The target is a putative methyltransferase from Sandaracinus amylolyticus.

Target sequence: MAKPRARDPEETPPFERVQALVKRIPRGRVATYGQLSRMIDGRLTPVGVGWAIRAASDAIPWQRVVGAKGRISTEREHPGLQREMLESEGVRFDDEGRVDLERHGWEPSVR

Starting nanobody, numbered sequentially along the chain: QVQLVESGGGLVQPGRSLRLSCAASGYNLGNKAVAWYRQAPGKQRELVASILSSGSTNYADSVKGRFTISRDNGKNTVYLQMNSLKPEDTAVYYCNVNLSPYWGQGTQVTVSS

Modelled complex:
Amino acid sequence: MAKPRARDPEETPPFERVQALVKRIPRGRVATYGQLSRMIDGRLTPVGVGWAIRAASDAIPWQRVVGAKGRISTEREHPGLQREMLESEGVRFDDEGRVDLERHGWEPSVR
Amino acid sequence: QVQLVESGGGLVQPGRSLRLSCAASGYNLGNKAVAWYRQAPGKQRELVASILSSGSTNYADSVKGRFTISRDNGKNTVYLQMNSLKPEDTAVYYCNVNLSPYWGQGTQVTVSS
């Protein structure tokens, strides 16, 4: 008998899809919550992407995900940590504490 | 979720040393970002030192050269060695792993003549 076929891509849970995308972000690069939401065809909102990342934070490079315009979203609860992690990866911040997305934004290859 | 226990604080004279410990049970610290924060009465919590999964360390300017963060994976413990303590180091010290929303009770460090 034929074996089960590969899963329909749309049946992969959206949390798992986001988490897999985050694992692909290279050291020294960042993605925004909105960018990740768009990469999964809006199956999660940017807020929902945030929940997916927190659900796997001990297993993925969560520090490489930032808010709109490069804002660090973790400063209220964990001041300084995300910035220090990103700076150790060579990421630059402006005078307002935002990541320079033109320099450090992740541009995943279609190849 | 994660339970971290801070210990090693105390009352010491200026110029003395203390070593703080951050221990976890049921959770492996060895490949995680771990950070020490401190909070004095009436002030906001501030980052003191961090050690990343890579082993890379970072320090607040106010403690650089005096404090050393280190990791002992065999004991599942992260340490903060605090040398040349000053009265302005007086605070409750907390450790935290990654972005955990769970904070321990902290350990009090008081530096006073």

All structures and effects described here are model predictions, and none has been tested by experiment.

The first mutant, L52Y, replaces a CDR2 leucine that rests against the target's helical M85. If the binder undergoes this substitution, its complex is predicted to form less readily. The model cannot place the mutant reliably, perhaps because a rigid ring fits poorly beside the methionine. The starting design remains the incumbent, the best design so far.

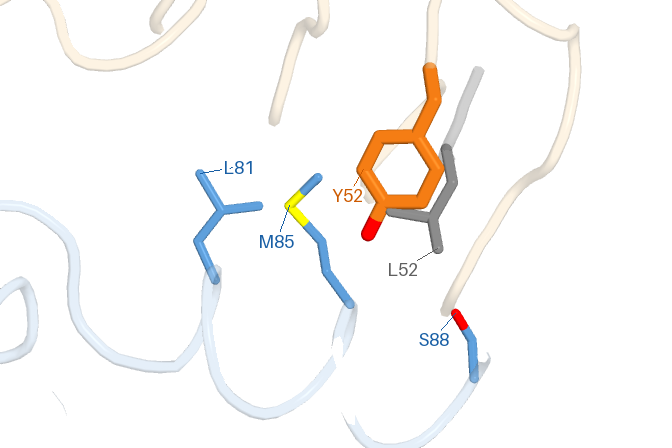
L52Y near target L81, M85 and S88, with the old side chain gray, the new one orange and target residues blue. The close-ups each come from a single predicted structure, whose polar contacts are dashed; the text counts only contacts that most of the models share.

L52F exchanges the same leucine, and its contact with target M85, for phenylalanine. With it, the binder is expected to hold the target less firmly. Again no dependable arrangement emerges. Since both aromatics fare poorly, the ring is a likelier cause than tyrosine's hydroxyl.

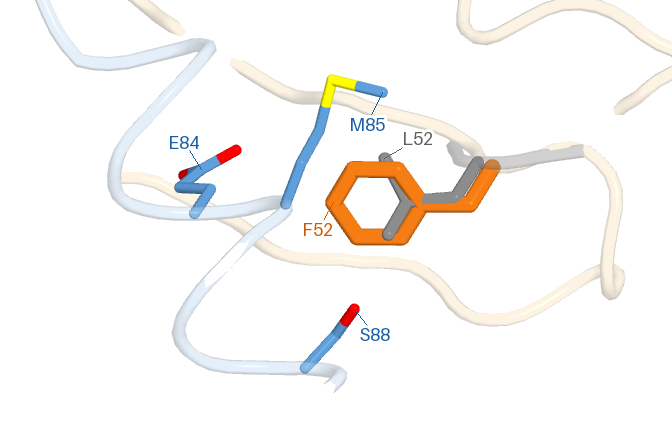
L52F near target E84, M85 and S88.

N98G removes a CDR3 side chain that lies against target W62. In predicted binding, this mutant is superior and becomes the incumbent. Glycine only grazes target S57, W62, H78 and L81, but the binder's neighboring L99 gains contact with target S57. The extra room or backbone freedom may let the loop settle closer.

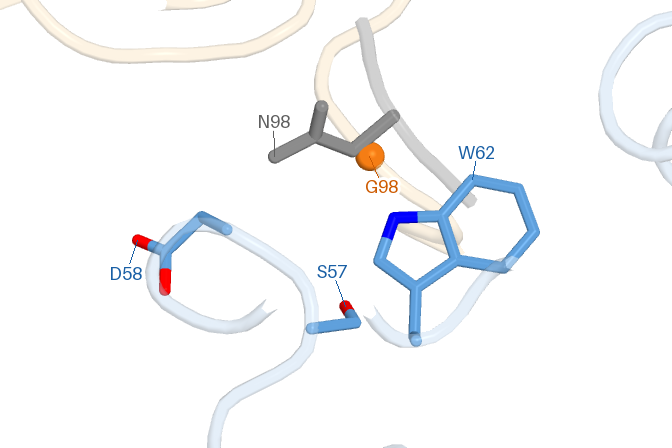
N98G near target S57, D58 and W62.

G98L puts a branched hydrocarbon where glycine skims those target residues. The mutant is computed to bind far more loosely. Its position on the target is uncertain, which suggests that the space beside the glycine is no pocket for leucine to fill.

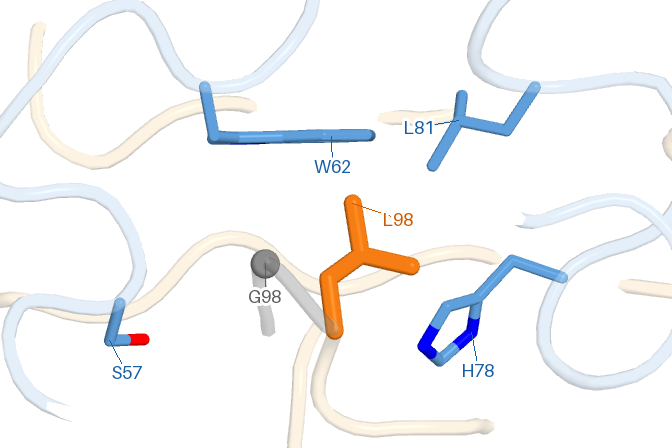
G98L near target S57, W62, H78 and L81.

G98A+S100G adds a methyl group at the lightly touching glycine and removes the side chain of binder S100, whose backbone hydrogen-bonds to target H78. The complex is expected to form much less readily, and the model finds no convincing fit. Crowding at 98 or a slacker loop at 100 could be responsible; the pair does not distinguish them.

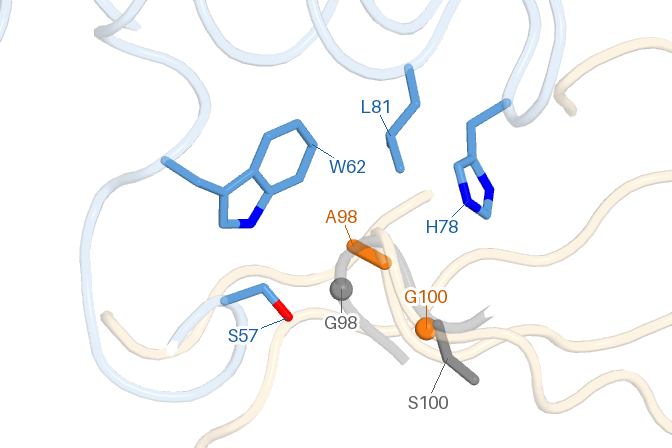
G98A+S100G near target S57, W62, H78 and L81.

G98E introduces an acid at the same glancing contact with target S57, W62, H78 and L81. The predicted hold is less firm. Glutamate lies against target S57 and D58 and hydrogen-bonds to W62. That bond may partly offset the cost of added bulk and of a negative charge beside an aspartate.

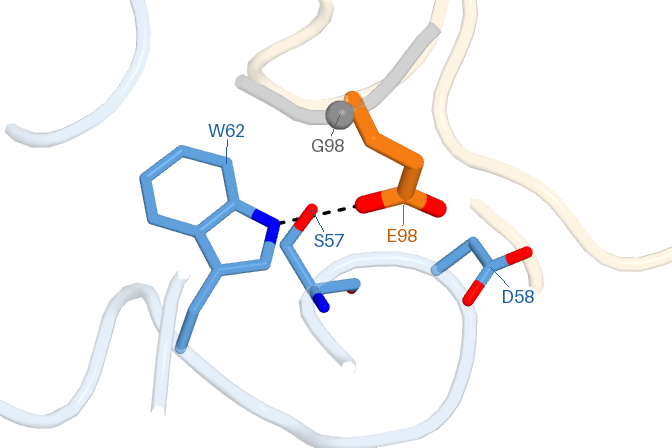
G98E near target S57, D58 and W62.

G98Y sets an aromatic ring in place of the glycine near target W62. For binding, the mutant is predicted to be far inferior to the incumbent, and it has no reliable placement. Position 98 appears to accommodate polar side chains at a cost and large hydrophobic ones very poorly, so glycine stays.

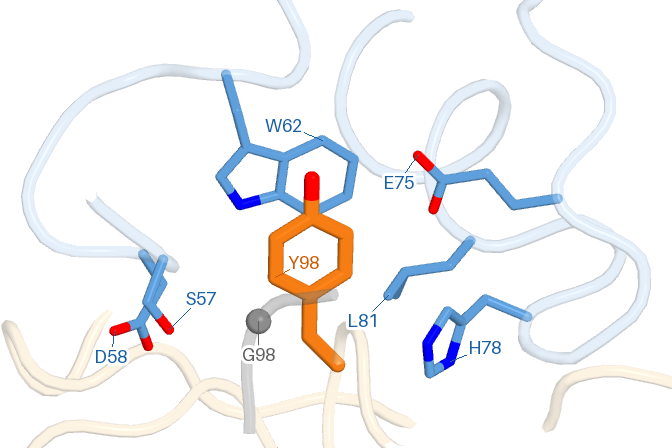
G98Y near target S57, D58, W62, E75, H78 and L81.

Y27F+S100V alters a CDR1 tyrosine that touches and hydrogen-bonds to target D58, along with the serine whose backbone bonds to target H78. Modelled binding is far looser, with no well-defined complex. Phenylalanine lacks the tyrosine's hydroxyl and valine branches close to the backbone, so either partner could be disturbed.

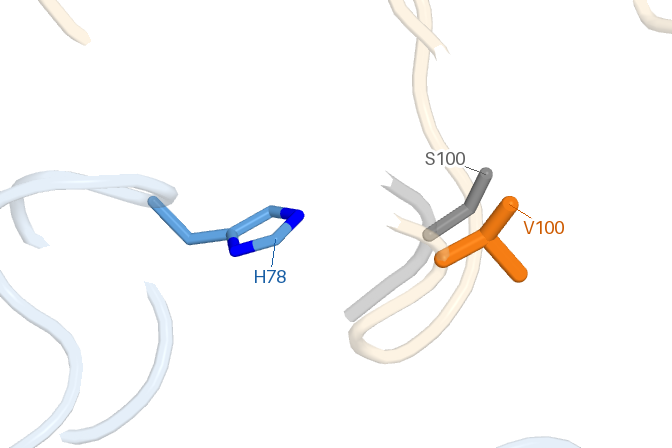
S100V near target H78.

Y27S+S100M changes the same partners of target D58 and H78. The complex is predicted to form less readily. Serine at 27 only brushes target D58, with which binder K32 now makes a salt bridge, while methionine preserves the backbone bond to target H78. The lost tyrosine contact is a plausible cause, although methionine may contribute.

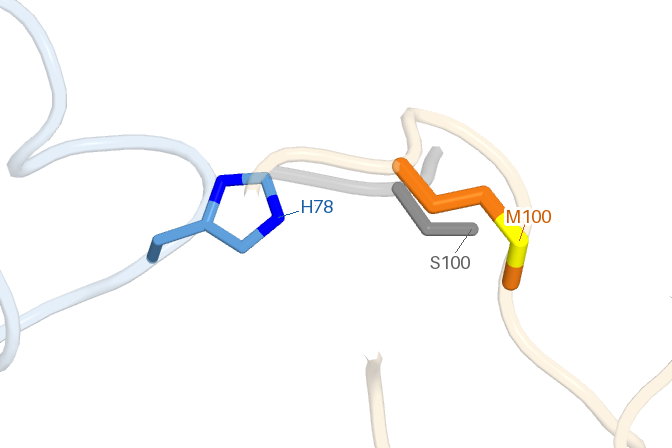
S100M near target H78.

S100I changes only the serine bonded through its backbone to target H78. With isoleucine, the binder is expected to hold much less firmly, and the model cannot settle on an arrangement. Isoleucine and valine both branch at the beta carbon, whereas serine and methionine do not. Such branching may disfavor the loop shape that the bond requires.

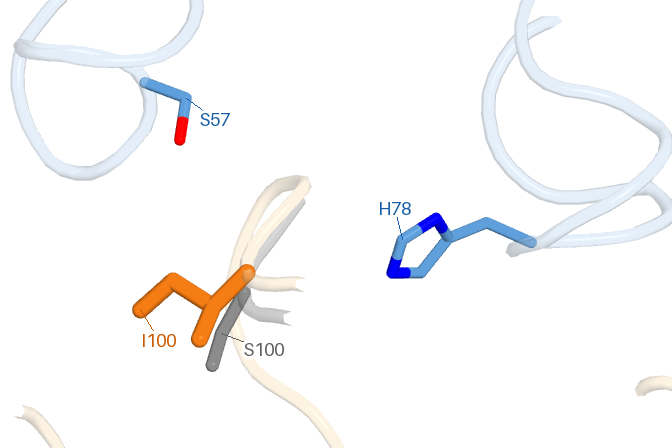
S100I near target S57 and H78.

Y27D+L99V replaces the tyrosine at target D58 and a CDR3 leucine that nestles among target S57, W62, T74 and H78, its backbone hydrogen-bonded to S57. Predicted binding is inferior to the incumbent's. The new aspartate makes no lasting contact, possibly repelled by target D58. Valine keeps target W62 and H78 and gains a backbone bond to the latter, but loses S57 and T74. Either substitution could explain the decline.

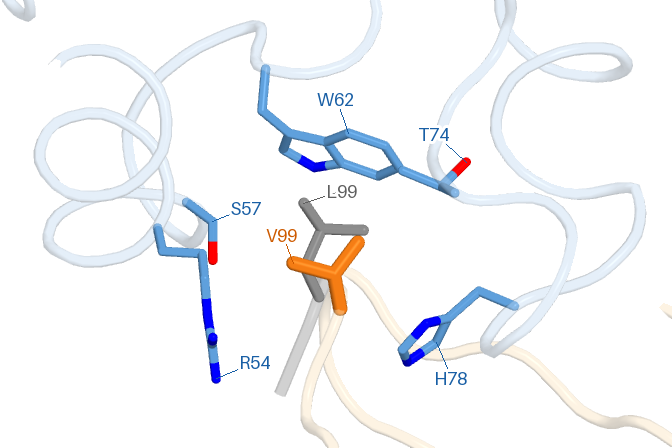
L99V near target R54, S57, W62, T74 and H78.

L99G strips away the side chain lodged among target S57, W62, T74 and H78. The mutant is computed to bind far more loosely and cannot be positioned with confidence. The leucine probably acts as a hydrophobic anchor among these loop residues.

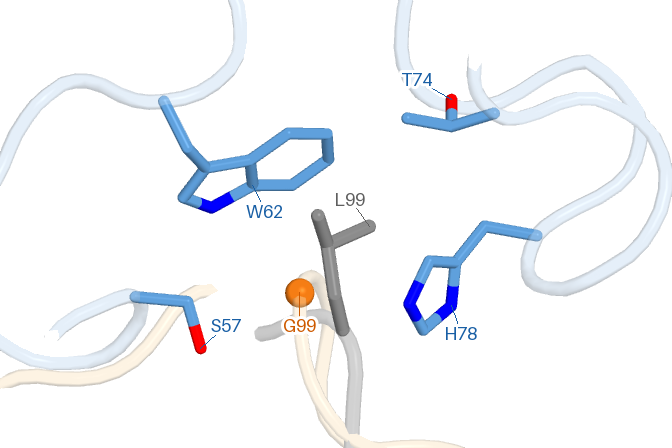
L99G near target S57, W62, T74 and H78.

A33V enlarges a CDR1 alanine that, in the incumbent, only just reaches target M85. The complex is predicted to form more readily, and this mutant takes over as incumbent, with G98 retained. Valine sits against both L81 and M85 of the target, so its extra methyl groups likely fill a gap over the hydrophobic face of that helix.

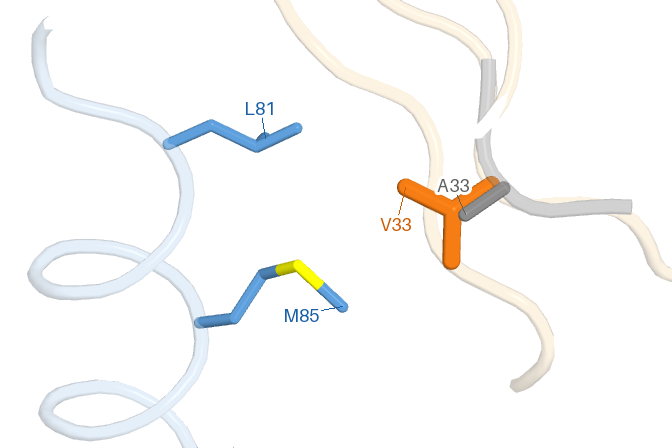
A33V near target L81 and M85.

L99I rearranges the branching of the leucine held by target S57, W62, T74 and H78. The binder is expected to hold about as firmly, and the incumbent stands. Isoleucine meets the same residues, though without the backbone bond to target S57. Hydrophobic volume seems to matter more here than exact shape or that bond.

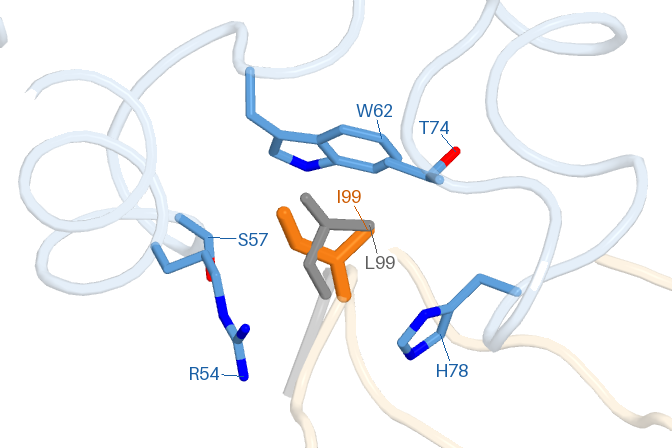
L99I near target R54, S57, W62, T74 and H78.

L99Q offers a polar amide to the same cluster around the leucine. This makes the binder inferior in predicted binding. Glutamine keeps contact only with target W62, suggesting that similar size is insufficient without a nonpolar surface.

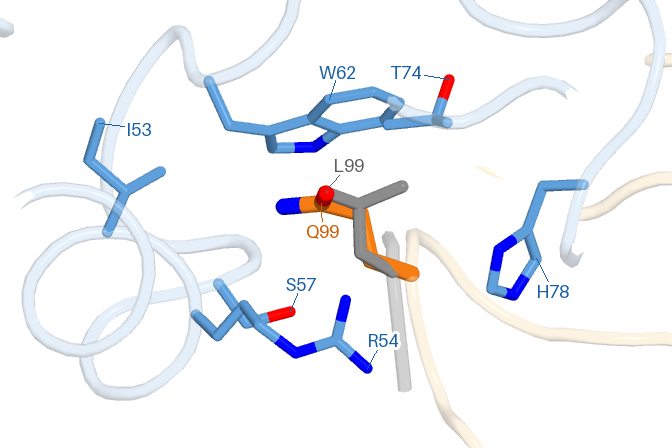
L99Q near target I53, R54, S57, W62, T74 and H78.

N58L+P101D changes a CDR2 asparagine lying against target E84 and a CDR3 proline with no persistent target contact. The mutant is computed to bind more tightly, and both substitutions enter the incumbent. Leucine spreads over target E84, M85 and S88, while aspartate forms a salt bridge with target R54. Either is a plausible source of the gain.

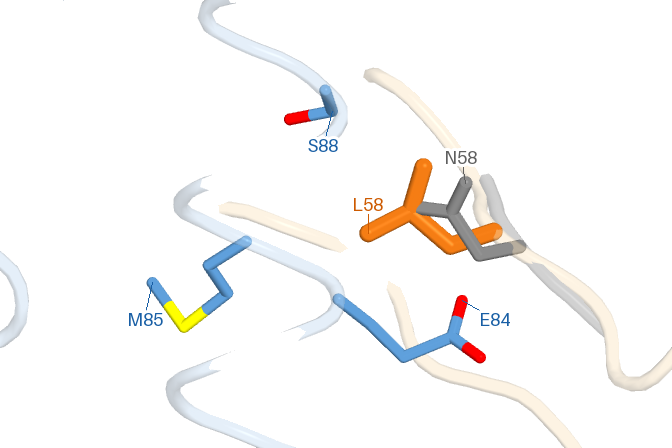
N58L near target E84, M85 and S88.

L58N returns asparagine to the position covering target E84, M85 and S88, leaving binder D101 in place. The complex is expected to form far less readily. Asparagine makes only faint contact with target E84 and S88. This reversion isolates the leucine's value, probably nonpolar coverage of the helix, while any benefit from D101 remains unestablished.

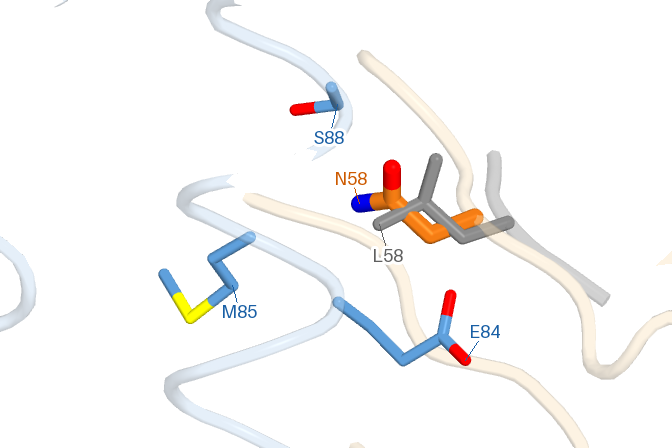
L58N near target E84, M85 and S88.

L58R+L99Q replaces the leucine on target E84, M85 and S88 and the leucine among target S57, W62, T74 and H78. The predicted hold is much less firm. Arginine touches target E84 and makes a salt bridge with E87, but gives up M85 and S88; glutamine again retains only target W62. L99Q is already unfavorable alone, and the steeper fall here hints that the ion pair cannot replace leucine's contacts.

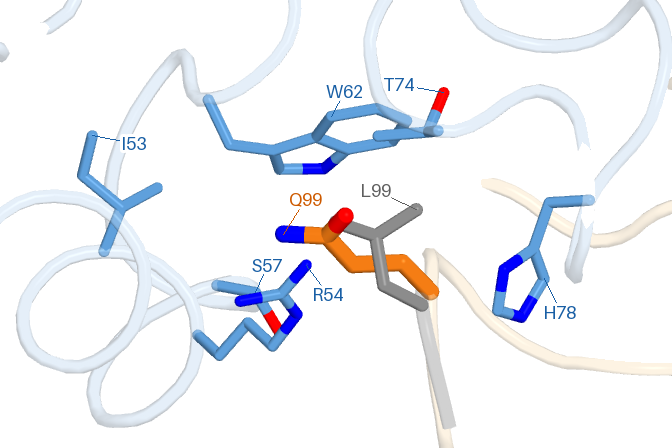
L99Q near target I53, R54, S57, W62, T74 and H78.

S56T adds a methyl group to a CDR2 serine that has no consistent contact with the target. In predicted binding, the mutant is on par with the incumbent, which is kept. Threonine also stays clear of the target. Binder L58 loses its contact with target M85, a shift with no evident cost.

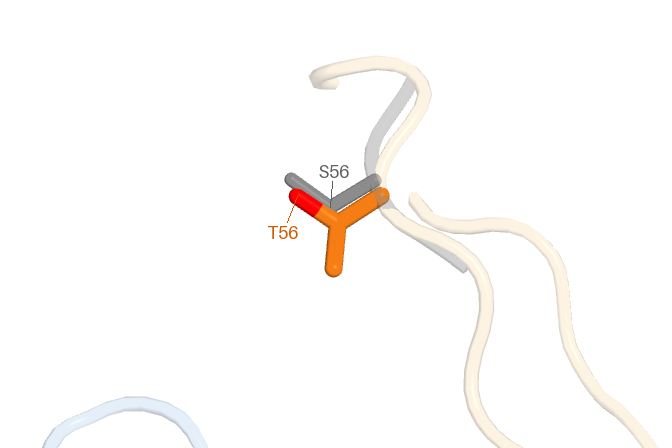
S56T, with no target residue close enough to be drawn.

The best design overall carries A33V+N58L+N98G+P101D. It is predicted to bind far better than the starting nanobody, although confidence in its modelled interface is moderate.

Final sequence: QVQLVESGGGLVQPGRSLRLSCAASGYNLGNKVVAWYRQAPGKQRELVASILSSGSTLYADSVKGRFTISRDNGKNTVYLQMNSLKPEDTAVYYCNVGLSDYWGQGTQVTVSS

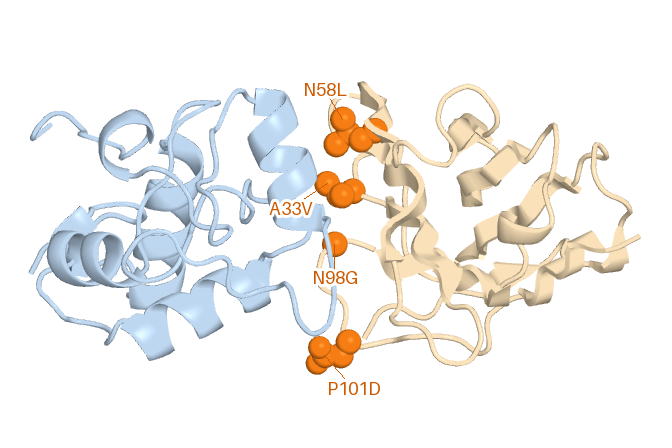
The whole final complex, with the target pale blue, the binder pale orange and the side chains that differ from the start as orange spheres.

Against this target, the predictions favor aliphatic side chains on two patches. The target helix bearing L81, E84, M85 and S88 is best matched by valine at binder position 33 and leucines at 52 and 58. The target loop residues S57, W62, T74 and H78 call for leucine or isoleucine at binder position 99. On either side of that anchor, glycine is preferred at 98 and serine at 100, whose backbone bonds to target H78.

The favored design also pairs binder Y27 and K32 with target D58, and binder D101 with target R54, though their individual worth is unresolved. Binder Y37, N96 and W103 meet target H78, and binder L47 lies along target G80, L81 and E84, but these positions are never varied.

The predictions argue against aromatics at binder position 52, added bulk at 98, beta-branching at 100, polar replacements for the leucines at 58 and 99, and removal of the side chain at 99. A new hydrogen bond or salt bridge does not by itself improve predicted binding; the clearest gains come from nonpolar fit on the target helix and from leaving room beside the CDR3 anchor.